Scientist: The target is 2-amino-4-hydroxy-6-hydroxymethyldihydropteridine pyrophosphokinase, a folate biosynthesis enzyme, here from Bacteroidales.

Its sequence is: MNRAIVCLGSNVPGGKLLVKKSCVEIRGLVSSAKFSSCYETVPVSSIPQPNYHNCVGVLETELEFEDLFRIFKEMEKAAGRTPGGKKVGIVPLDIDIAMWNDEIKKPRDMMQDYMQIGLMELNDPSCRLVK

The starting nanobody is: EVQLVESGGGLVQAGGSLRLSCAASGFNFILNFMYWYRQAPGKQRVVVASIPFNGISRYSNSVKGRFTISRDNAKNTVYLQMNSLKPEDTAVYYCARRRILYPDEPLHWGQGTQVTVSS

Predicted complex (target, then binder):
């Protein structure tokens, strides 16, 4: 059984709903999933672009990393993600595997607010803490 | 074996300060969220502060502005700086941790350290 931390993001109109629908689709693909709420963040890129809607999830799956990665790349393409759009700050859907078992796949991402907000939400057992 | 050992508790006058320490061992410190909880006599154990590996801390409303949680990843140690202490802060303070990959697991607790604030 493998475990992953994933982060979903979208900065296009309707992107919040697309992120939420993607979380539902992922839940159907894996053995178990727990997701944060969908929250808005400021982009960290230097490219001018709209704010993102993000969601962080912790997954359990029997799938291997390469299989899950491939499925996520297909989901991104189906949502309209293109290399040209990314270069100009248009991201219909981004699904990253930030952590796989005990390996940090995306160490820079793990440090950013768009990851930490969701991780803290999942790890706040009572929702009694404020920034 | 996972171990969390708190220290630095004691008796202090209202308005005073204390610094608690929690020495951690037996787990990958940076892959864990670290917490301080407290339990006053006759009450439930409640969260006081949390700190992820990147240092962005959160606090309960009752301690925000007075307490500061910090971590030293090189020493596997979590701290709680408690300033402007009030008699209501009297409690056993517990260090706790949970693996970031396992948010549904129970917290792992230290043994606690007593803090007593006299008026």
């Amino acid at each position: 059984m493998n475990r992953a931390i994933v982060c979903l993001g979208s900065n296009v109109p309707g992107g919040k709903l697309l992120v939420k629908k993607s979380c539902v689709e992922i839940r159907g693909l894996v053995s178990s999933a727990k997701f944060s709420s969908c929250y808005e963040t400021v982009p960290v890129s230097s490219i001018p672009q709209p704010n993102y809607h993000n969601c962080v999830g912790v997954l359990e799956t029997e799938l291997e990393f390469e299989d899950l990665f491939r499925i996520f790349k297909e989901m991104e393409k189906a949502a309209g993600r293109t290399p040209g759009g990314k270069k100009v700050g248009i991201v219909p859907l981004d699904i990253d595997i930030a952590m796989w078992n005990d390996e940090i796949k995306k160490p820079r991402d793990m440090m950013q607010d768009y990851m930490q907000i969701g991780l803290m939400e999942l790890n706040d057992p009572s929702c009694r803490l404020v920034k | 074996e996972v171990q969390l050992v708190e220290s630095g508790g004691g008796l202090v006058q209202a308005g005073g300060s204390l610094r608690l320490s929690c020495a951690a061992s037996g787990f990958n410190f940076i892959l864990n969220f670290m917490y301080w909880y407290r339990q006053a006599p006759g009450k439930q154990r409640v969260v006081v502060a949390s700190i992820p590996f990147n240092g962005i801390s959160r606090y309960s409303n009752s301690v925000k502005g007075r307490f500061t949680i910090s971590r030293d990843n090189a020493k596997n140690t979590v701290y709680l700086q408690m300033n402007s202490l009030k008699p209501e802060d009297t409690a056993v303070y517990y260090c706790a941790r949970r693996r970031i990959l396992y948010p549904d697991e129970p917290l792992h607790w230290g043994q606690g350290t007593q803090v007593t604030v006299s008026s």

Where do they meet?

Colleague: Along the target's helical region from Met110 to Asn123, strand residues including Arg3, Lys34 and Met99, and the tail ending at Lys131. Numbering runs sequentially along each chain, without an antibody scheme. All the structures and binding effects come from computation rather than measurement.

Scientist: Taking that nanobody as the baseline, leucine in place of Phe33 with lysine in place of Arg58: keep or toss?

Colleague: Toss; predicted binding worsens. In CDR1, Leu33 keeps the target's Met120 and Asn123 but loses Leu119. In CDR2, Lys58 keeps target Met120 but lets go of Leu129 and Val130. Either swap, or their combination, could be responsible.

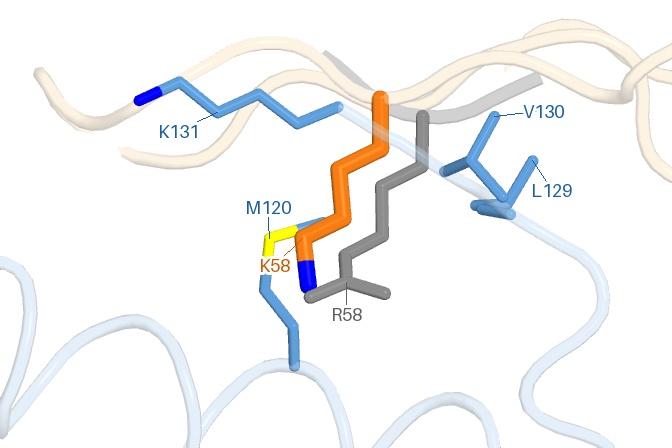
Lysine in place of Arg58 is shown near target Met120, Leu129 and Val130, with the old side chain gray, the new one orange and target residues blue. Throughout, dashed lines are the polar contacts of just the one model drawn; the text follows the consensus of the predictions, so the two can differ.

Scientist: Would a mutant with glycine in place of Pro52 and leucine in place of Phe53 bind less well than the baseline?

Colleague: No, it is predicted to bind better, and both swaps carry forward. Gly52 only grazes target Gln116 and Met120, where proline rests. Leu53 trades target Met110 for Met111, and its backbone hydrogen-bonds to Gln116. Nearby, binder Asn54 gains a hydrogen bond to target Asp113, and binder Ile56 settles against target Asp113 and Met120. Removing the rigid proline may let CDR2 seat better, though the swaps share the credit.

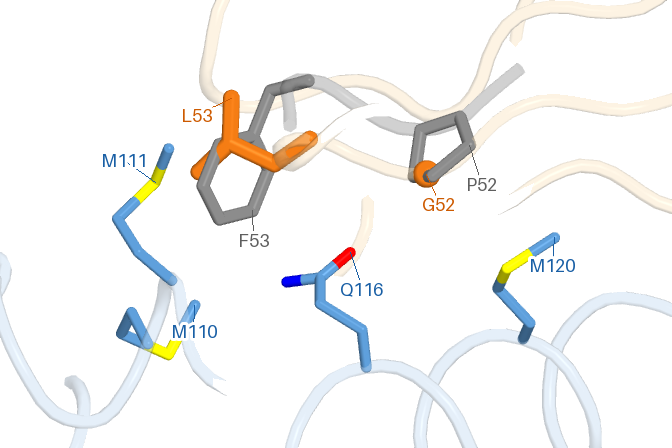
Leucine in place of Phe53 and glycine in place of Pro52 appear with target Met110, Met111, Gln116 and Met120.

Scientist: Is arginine in place of Ile56 a gain or a loss, in your view?

Colleague: Seemingly neither; the prediction is a wash, so isoleucine stays. Arginine forms a salt bridge with target Asp113 and lies against Ile117 and Met120. It also brings positive charge near target Lys131, which binder Arg58 stops touching. Attraction and repulsion may cancel.

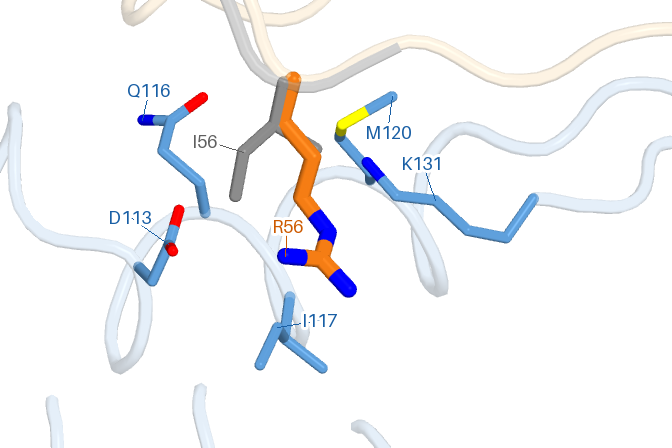
Arginine in place of Ile56 appears with target Asp113, Ile117, Met120 and Lys131.

Scientist: Does tyrosine in place of Ile56, with glutamate in place of Pro103, damage the interface?

Colleague: Yes, binding is expected to suffer. Tyr56 leaves target Asp113 for Ile117 and Lys131, keeping Met120. In CDR3, Glu103 exchanges proline's nonpolar contact with target Val58 for salt bridges to Arg3 and Lys34. Those may not repay the cost of stripping water from the charges, but tyrosine could also be responsible.

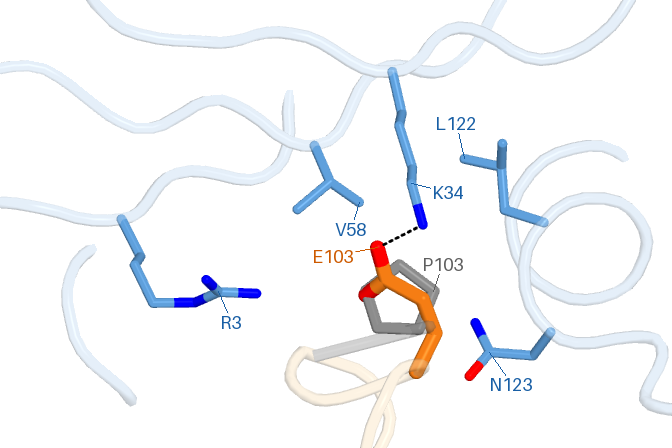
Glutamate in place of Pro103 appears with target Arg3, Lys34 and Val58.

Scientist: Is a mutant with tyrosine in place of Arg99 and leucine in place of Asp104 worth synthesizing for tighter binding?

Colleague: Probably not; modelled binding looks unchanged, and the baseline stands. Arg99 hardly reaches the target, whereas tyrosine meets its Met99 and hydrogen-bonds to its Asp102. Leu104 still touches target Lys34 but cannot form aspartate's salt bridge. One CDR3 swap may offset the other.

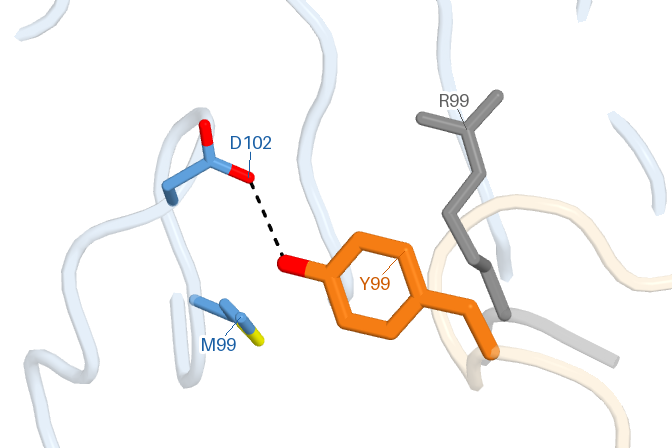
Tyrosine in place of Arg99 appears with target Met99 and Asp102.

Scientist: What's the verdict on phenylalanine in place of Tyr35 with leucine in place of Ile56?

Colleague: Favourable: predicted binding improves, making this the baseline. Without the hydroxyl, position 35 in CDR1 loses its hydrogen bond to the backbone of target Asn123. Leu56 leaves target Asp113 and lies along Gln116, Ile117 and Met120. Leucine's branching may suit that largely nonpolar helix surface, although its effect can't be separated from phenylalanine's.

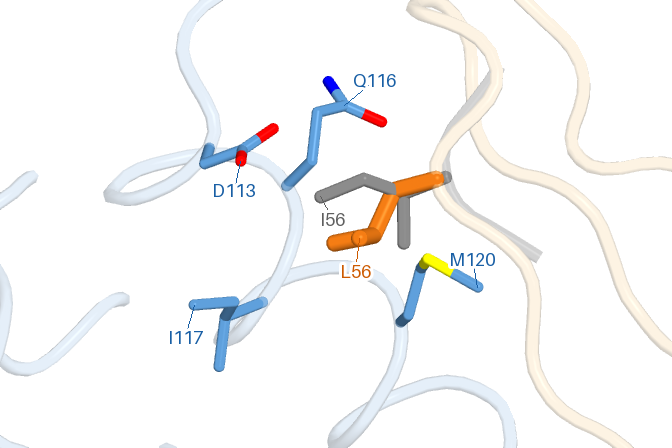
Leucine in place of Ile56 appears with target Asp113, Gln116, Ile117 and Met120.

Scientist: Leucine in place of Phe33, now by itself: keep or toss?

Colleague: Keep; computed binding improves, so it joins the baseline. Leu33 again gives up target Leu119 while holding Met120 and Asn123. Meanwhile, binder Val47 gains target Arg128, and binder Leu53 gains target Met110. The smaller side chain may let its neighbours settle closer. The earlier mutant carrying it has both Lys58 and a different background, so context seems to matter.

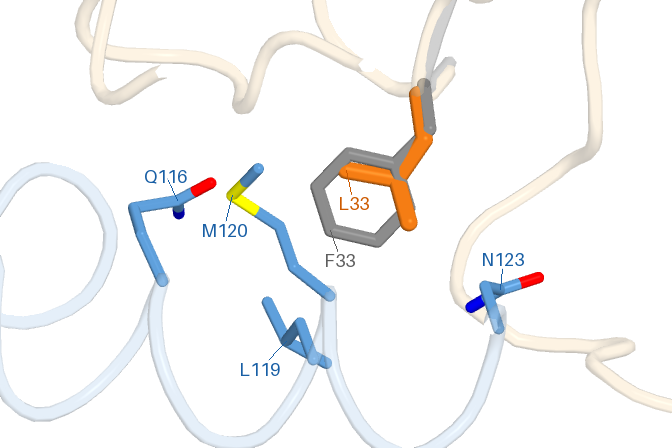
Leucine in place of Phe33 appears with target Leu119, Met120 and Asn123.

Scientist: Would a mutant with serine in place of Tyr102 and arginine in place of Asp104 bind less well?

Colleague: Yes, less well, by prediction. Serine replaces tyrosine's packing against target Arg3 with a hydrogen bond, while binder Leu101 loses its backbone bond to that arginine. Arg104 forfeits the salt bridge to target Lys34 and scarcely makes contact. Together they plausibly loosen CDR3 from this positive patch.

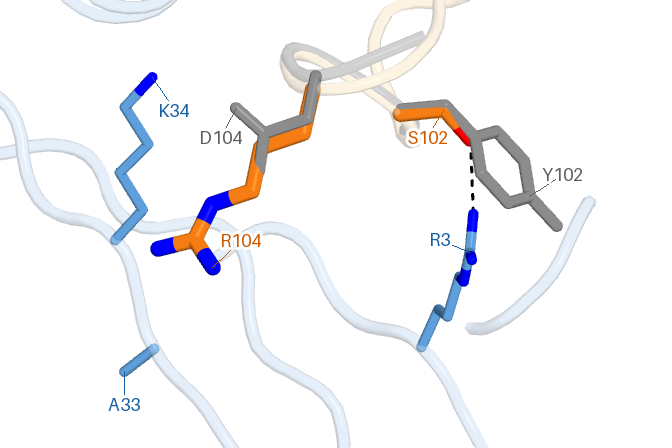
Arginine in place of Asp104 and serine in place of Tyr102 appear with target Arg3, Ala33 and Lys34.

Scientist: Is proline in place of Gly52, with phenylalanine in place of Leu53, a gain or a loss?

Colleague: A large predicted loss. Restoring the starting pair puts proline back against target Gln116 and Met120. Phe53 keeps only target Met111, losing Met110 and the backbone hydrogen bond to Gln116. Extra contact at binder position 52 seems to come at the rest of the loop's expense.

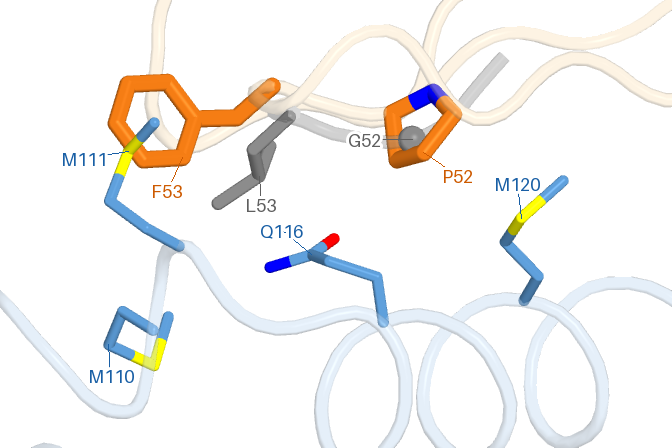
Phenylalanine in place of Leu53 and proline in place of Gly52 appear with target Met110, Met111, Gln116 and Met120.

Scientist: Does alanine in place of Gly52, with asparagine in place of Leu56, damage the interface?

Colleague: Yes, modelled binding suffers badly. Alanine's methyl meets target Gln116 and Met120, while binder Leu53 loses its packing against target Met110 and Gln116. Asn56 gives up leucine's helix contacts for a hydrogen bond to target Asp113. Even a methyl may crowd the loop, though the lost nonpolar surface could matter as much.

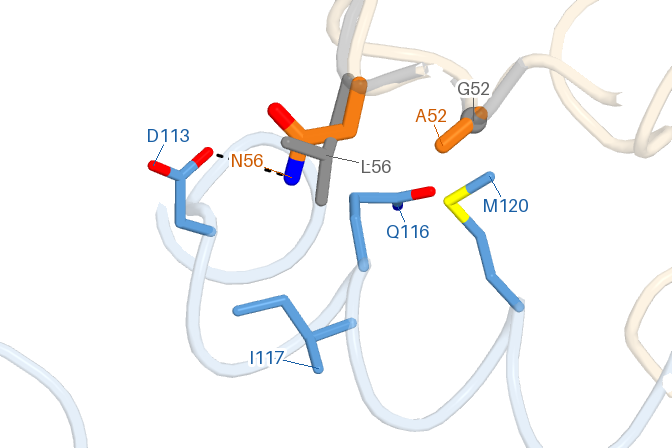
Asparagine in place of Leu56 and alanine in place of Gly52 appear with target Asp113, Gln116, Ile117 and Met120.

Scientist: Is phenylalanine in place of Asn54, with aspartate in place of Tyr59, worth synthesizing?

Colleague: No, it is expected to bind far worse. Phe54 touches target Met110 and Met111 but cannot make asparagine's hydrogen bonds to the Met111 backbone and Asp113. Asp59 shifts its backbone pairing from target Val130 to Arg128, adding a salt bridge there, while framework Val47 loses target Arg128 and Leu129. The new contacts apparently don't make up for the old.

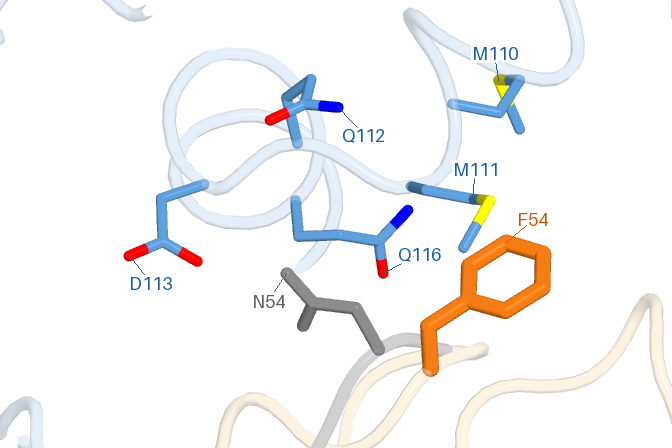
Phenylalanine in place of Asn54 appears with target Met110, Met111 and Asp113.

Scientist: What's the verdict on proline in place of Asn54 with threonine in place of Tyr59?

Colleague: Unfavourable, with much weaker predicted binding. Proline touches target Met111 but has no hydrogen bond donor to replace asparagine's. Thr59 loses the backbone pairing with target Val130 and finds no lasting partner. Both mutants at these positions disturb the same hydrogen bonds, suggesting they matter without showing which matters most.

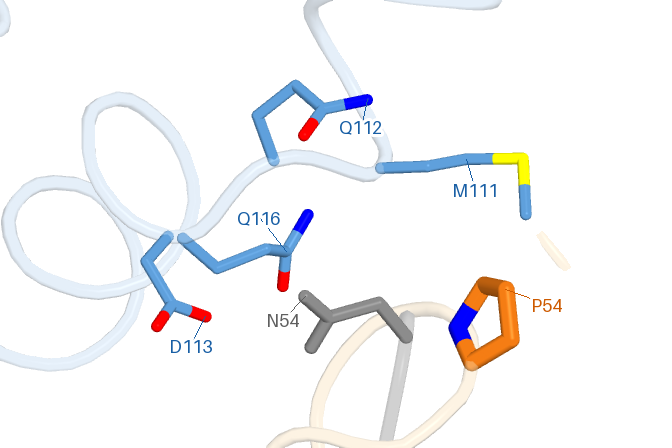
Proline in place of Asn54 appears with target Met111, Asp113 and Gln116.

Scientist: Asparagine in place of Ser50 with lysine in place of Leu56: keep or toss?

Colleague: Toss; computed binding worsens. Asn50 reaches target Leu129, which serine only brushes. Lys56 keeps target Ile117 and Met120 but loses Gln116, and binder Arg58 loses target Lys131. Added bulk at 50 or poorer packing at 56 could be the cause.

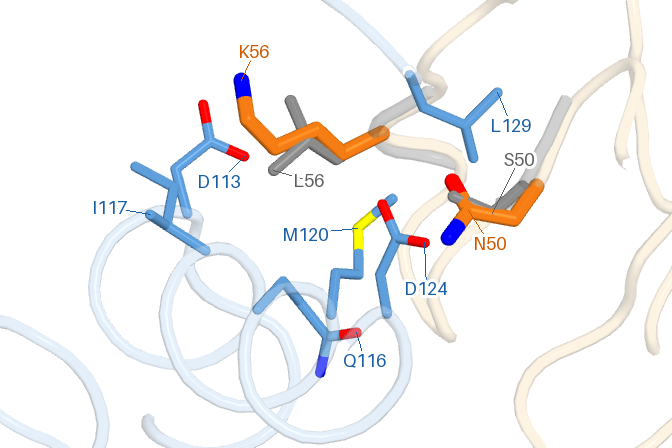
Lysine in place of Leu56 and asparagine in place of Ser50 appear with target Gln116, Ile117, Met120 and Leu129.

Scientist: Would a mutant with tyrosine in place of Leu101 and glutamate in place of Tyr102 bind less well?

Colleague: Yes, that is the prediction. Leu101 nestles among target Arg3, Ala4, Ile5, Met99 and Asn101, with its backbone bonded to Arg3. Tyrosine keeps only Met99, perhaps because its ring doesn't fit. Glu102 gains a salt bridge to target Arg3, which doesn't rescue the pair.

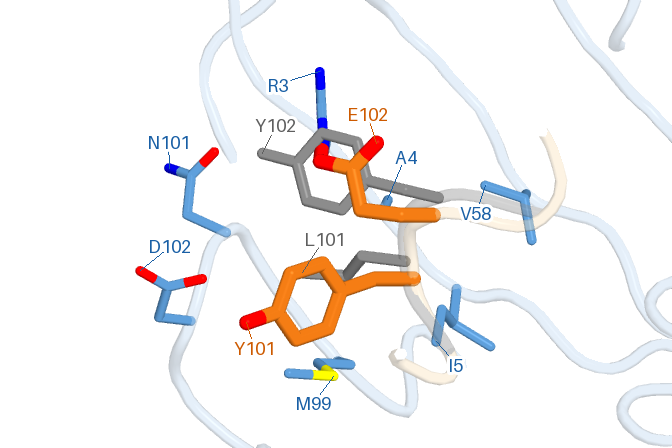
Tyrosine in place of Leu101 and glutamate in place of Tyr102 appear with target Arg3, Ala4, Ile5, Met99 and Asn101.

Scientist: Is lysine in place of Arg58, with histidine in place of Arg99, a gain or a loss?

Colleague: Seemingly neither; predicted binding holds, and the baseline stays. Lys58 loses target Lys131 but here retains Met120, Leu129 and Val130, which may be why it is tolerated. His99 only skims target Met99, replacing an arginine with no steady partner.

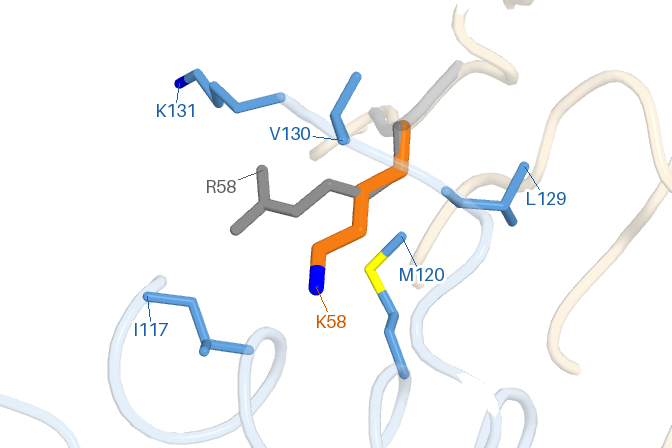
Lysine in place of Arg58 appears with target Met120, Leu129, Val130 and Lys131.

Scientist: Does phenylalanine in place of both Leu53 and Leu56 damage the interface?

Colleague: Yes, binding is predicted to suffer greatly. Yet both rings keep the leucines' partners, and Phe56 adds target Asp113. Binder Val47 loses target Arg128 and binder Ile100 loses target Met110, but the contacts don't explain so large a drop.

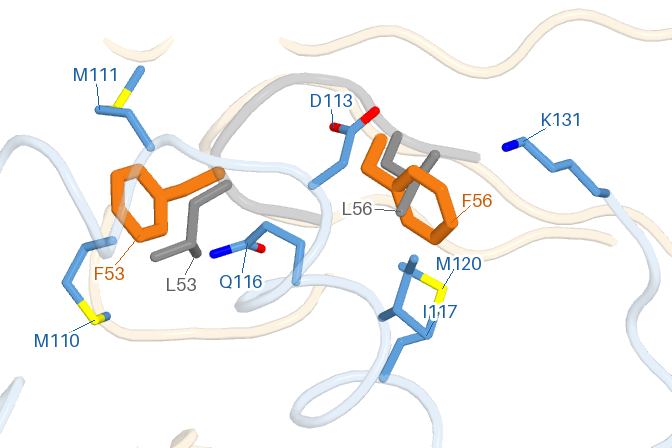
Phenylalanine in place of both Leu53 and Leu56 appears with target Met110, Met111, Asp113, Gln116, Ile117 and Met120.

Scientist: Is tyrosine in place of Gly52 worth synthesizing?

Colleague: No, modelled binding is far worse. Where glycine hardly touches, tyrosine presses against target Gln116, Leu119 and Met120 and hydrogen-bonds to the backbone of the latter two. However, binder Val47 loses target Arg128 and Leu129, and binder Leu53 loses target Met110. This lone swap suggests that bulk here displaces other parts of the interface.

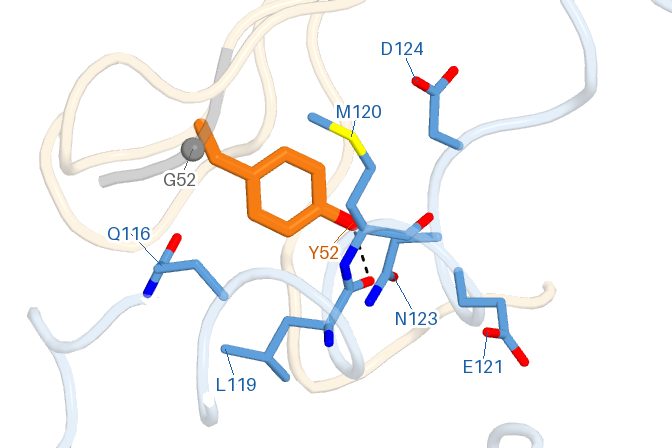
Tyrosine in place of Gly52 appears with target Gln116, Leu119 and Met120.

Scientist: What's the verdict on arginine in place of Leu56 with isoleucine in place of Pro103?

Colleague: Unfavourable, with weaker computed binding. Arg56 again bridges to target Asp113 while approaching the positive Lys131, and it lacks leucine's contact with Gln116. Ile103 adds target Lys34, Leu122 and Asn123 to Val58, but removes proline's constraint on CDR3. Either swap could be costly.

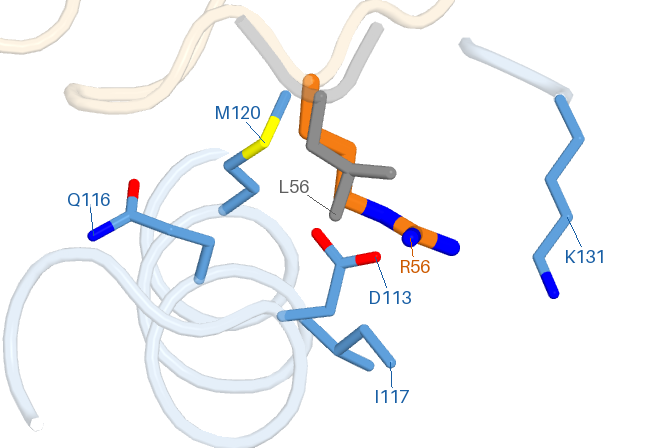
Arginine in place of Leu56 appears with target Asp113, Gln116, Ile117, Met120 and Lys131.

Scientist: Which design comes out best overall?

Colleague: The one with leucine in place of Phe33, Phe53 and Ile56, phenylalanine in place of Tyr35, and glycine in place of Pro52. It is predicted to bind far better than the start, with a confidently modelled interface.

Its sequence is: EVQLVESGGGLVQAGGSLRLSCAASGFNFILNLMFWYRQAPGKQRVVVASIGLNGLSRYSNSVKGRFTISRDNAKNTVYLQMNSLKPEDTAVYYCARRRILYPDEPLHWGQGTQVTVSS

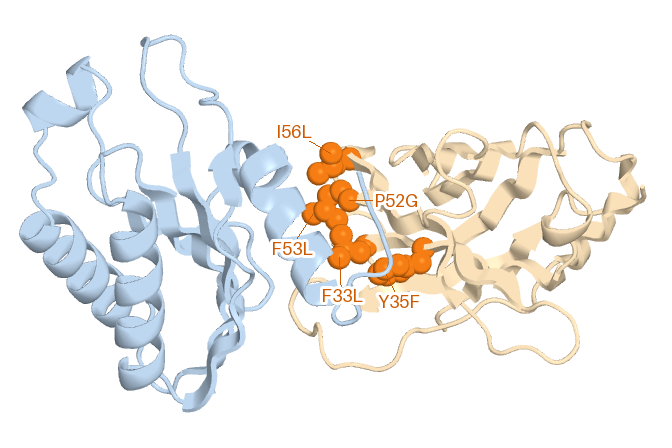
The whole final complex is shown with the target pale blue, the binder pale orange and side chains that differ from the start as orange spheres.

Scientist: So what does this target want from a binder?

Colleague: The predictions favor moderately sized nonpolar side chains against its helical region: the binder's Leu33, Leu53 and Leu56. Alongside them, they favor glycine at 52, apparently leaving room, and Asn54 for hydrogen bonds to target Met111 and Asp113. The target's tail is held by binder Val47, a long side chain at 58, Lys64 and the backbone of Tyr59. On the strands, binder Ile100 and Leu101 cover target Ile5 and Met99, while binder Tyr102 and Asp104 meet target Arg3 and Lys34.

They argue against a side chain at binder position 52, aromatic rings at 53, 56 or 101, and trading Leu56 for a polar or charged residue. Most of that rests on paired swaps, so individual blame is uncertain. Across these mutants, an added salt bridge or a larger contact patch is no assurance of better predicted binding; the fit of the whole loop seems to count for more.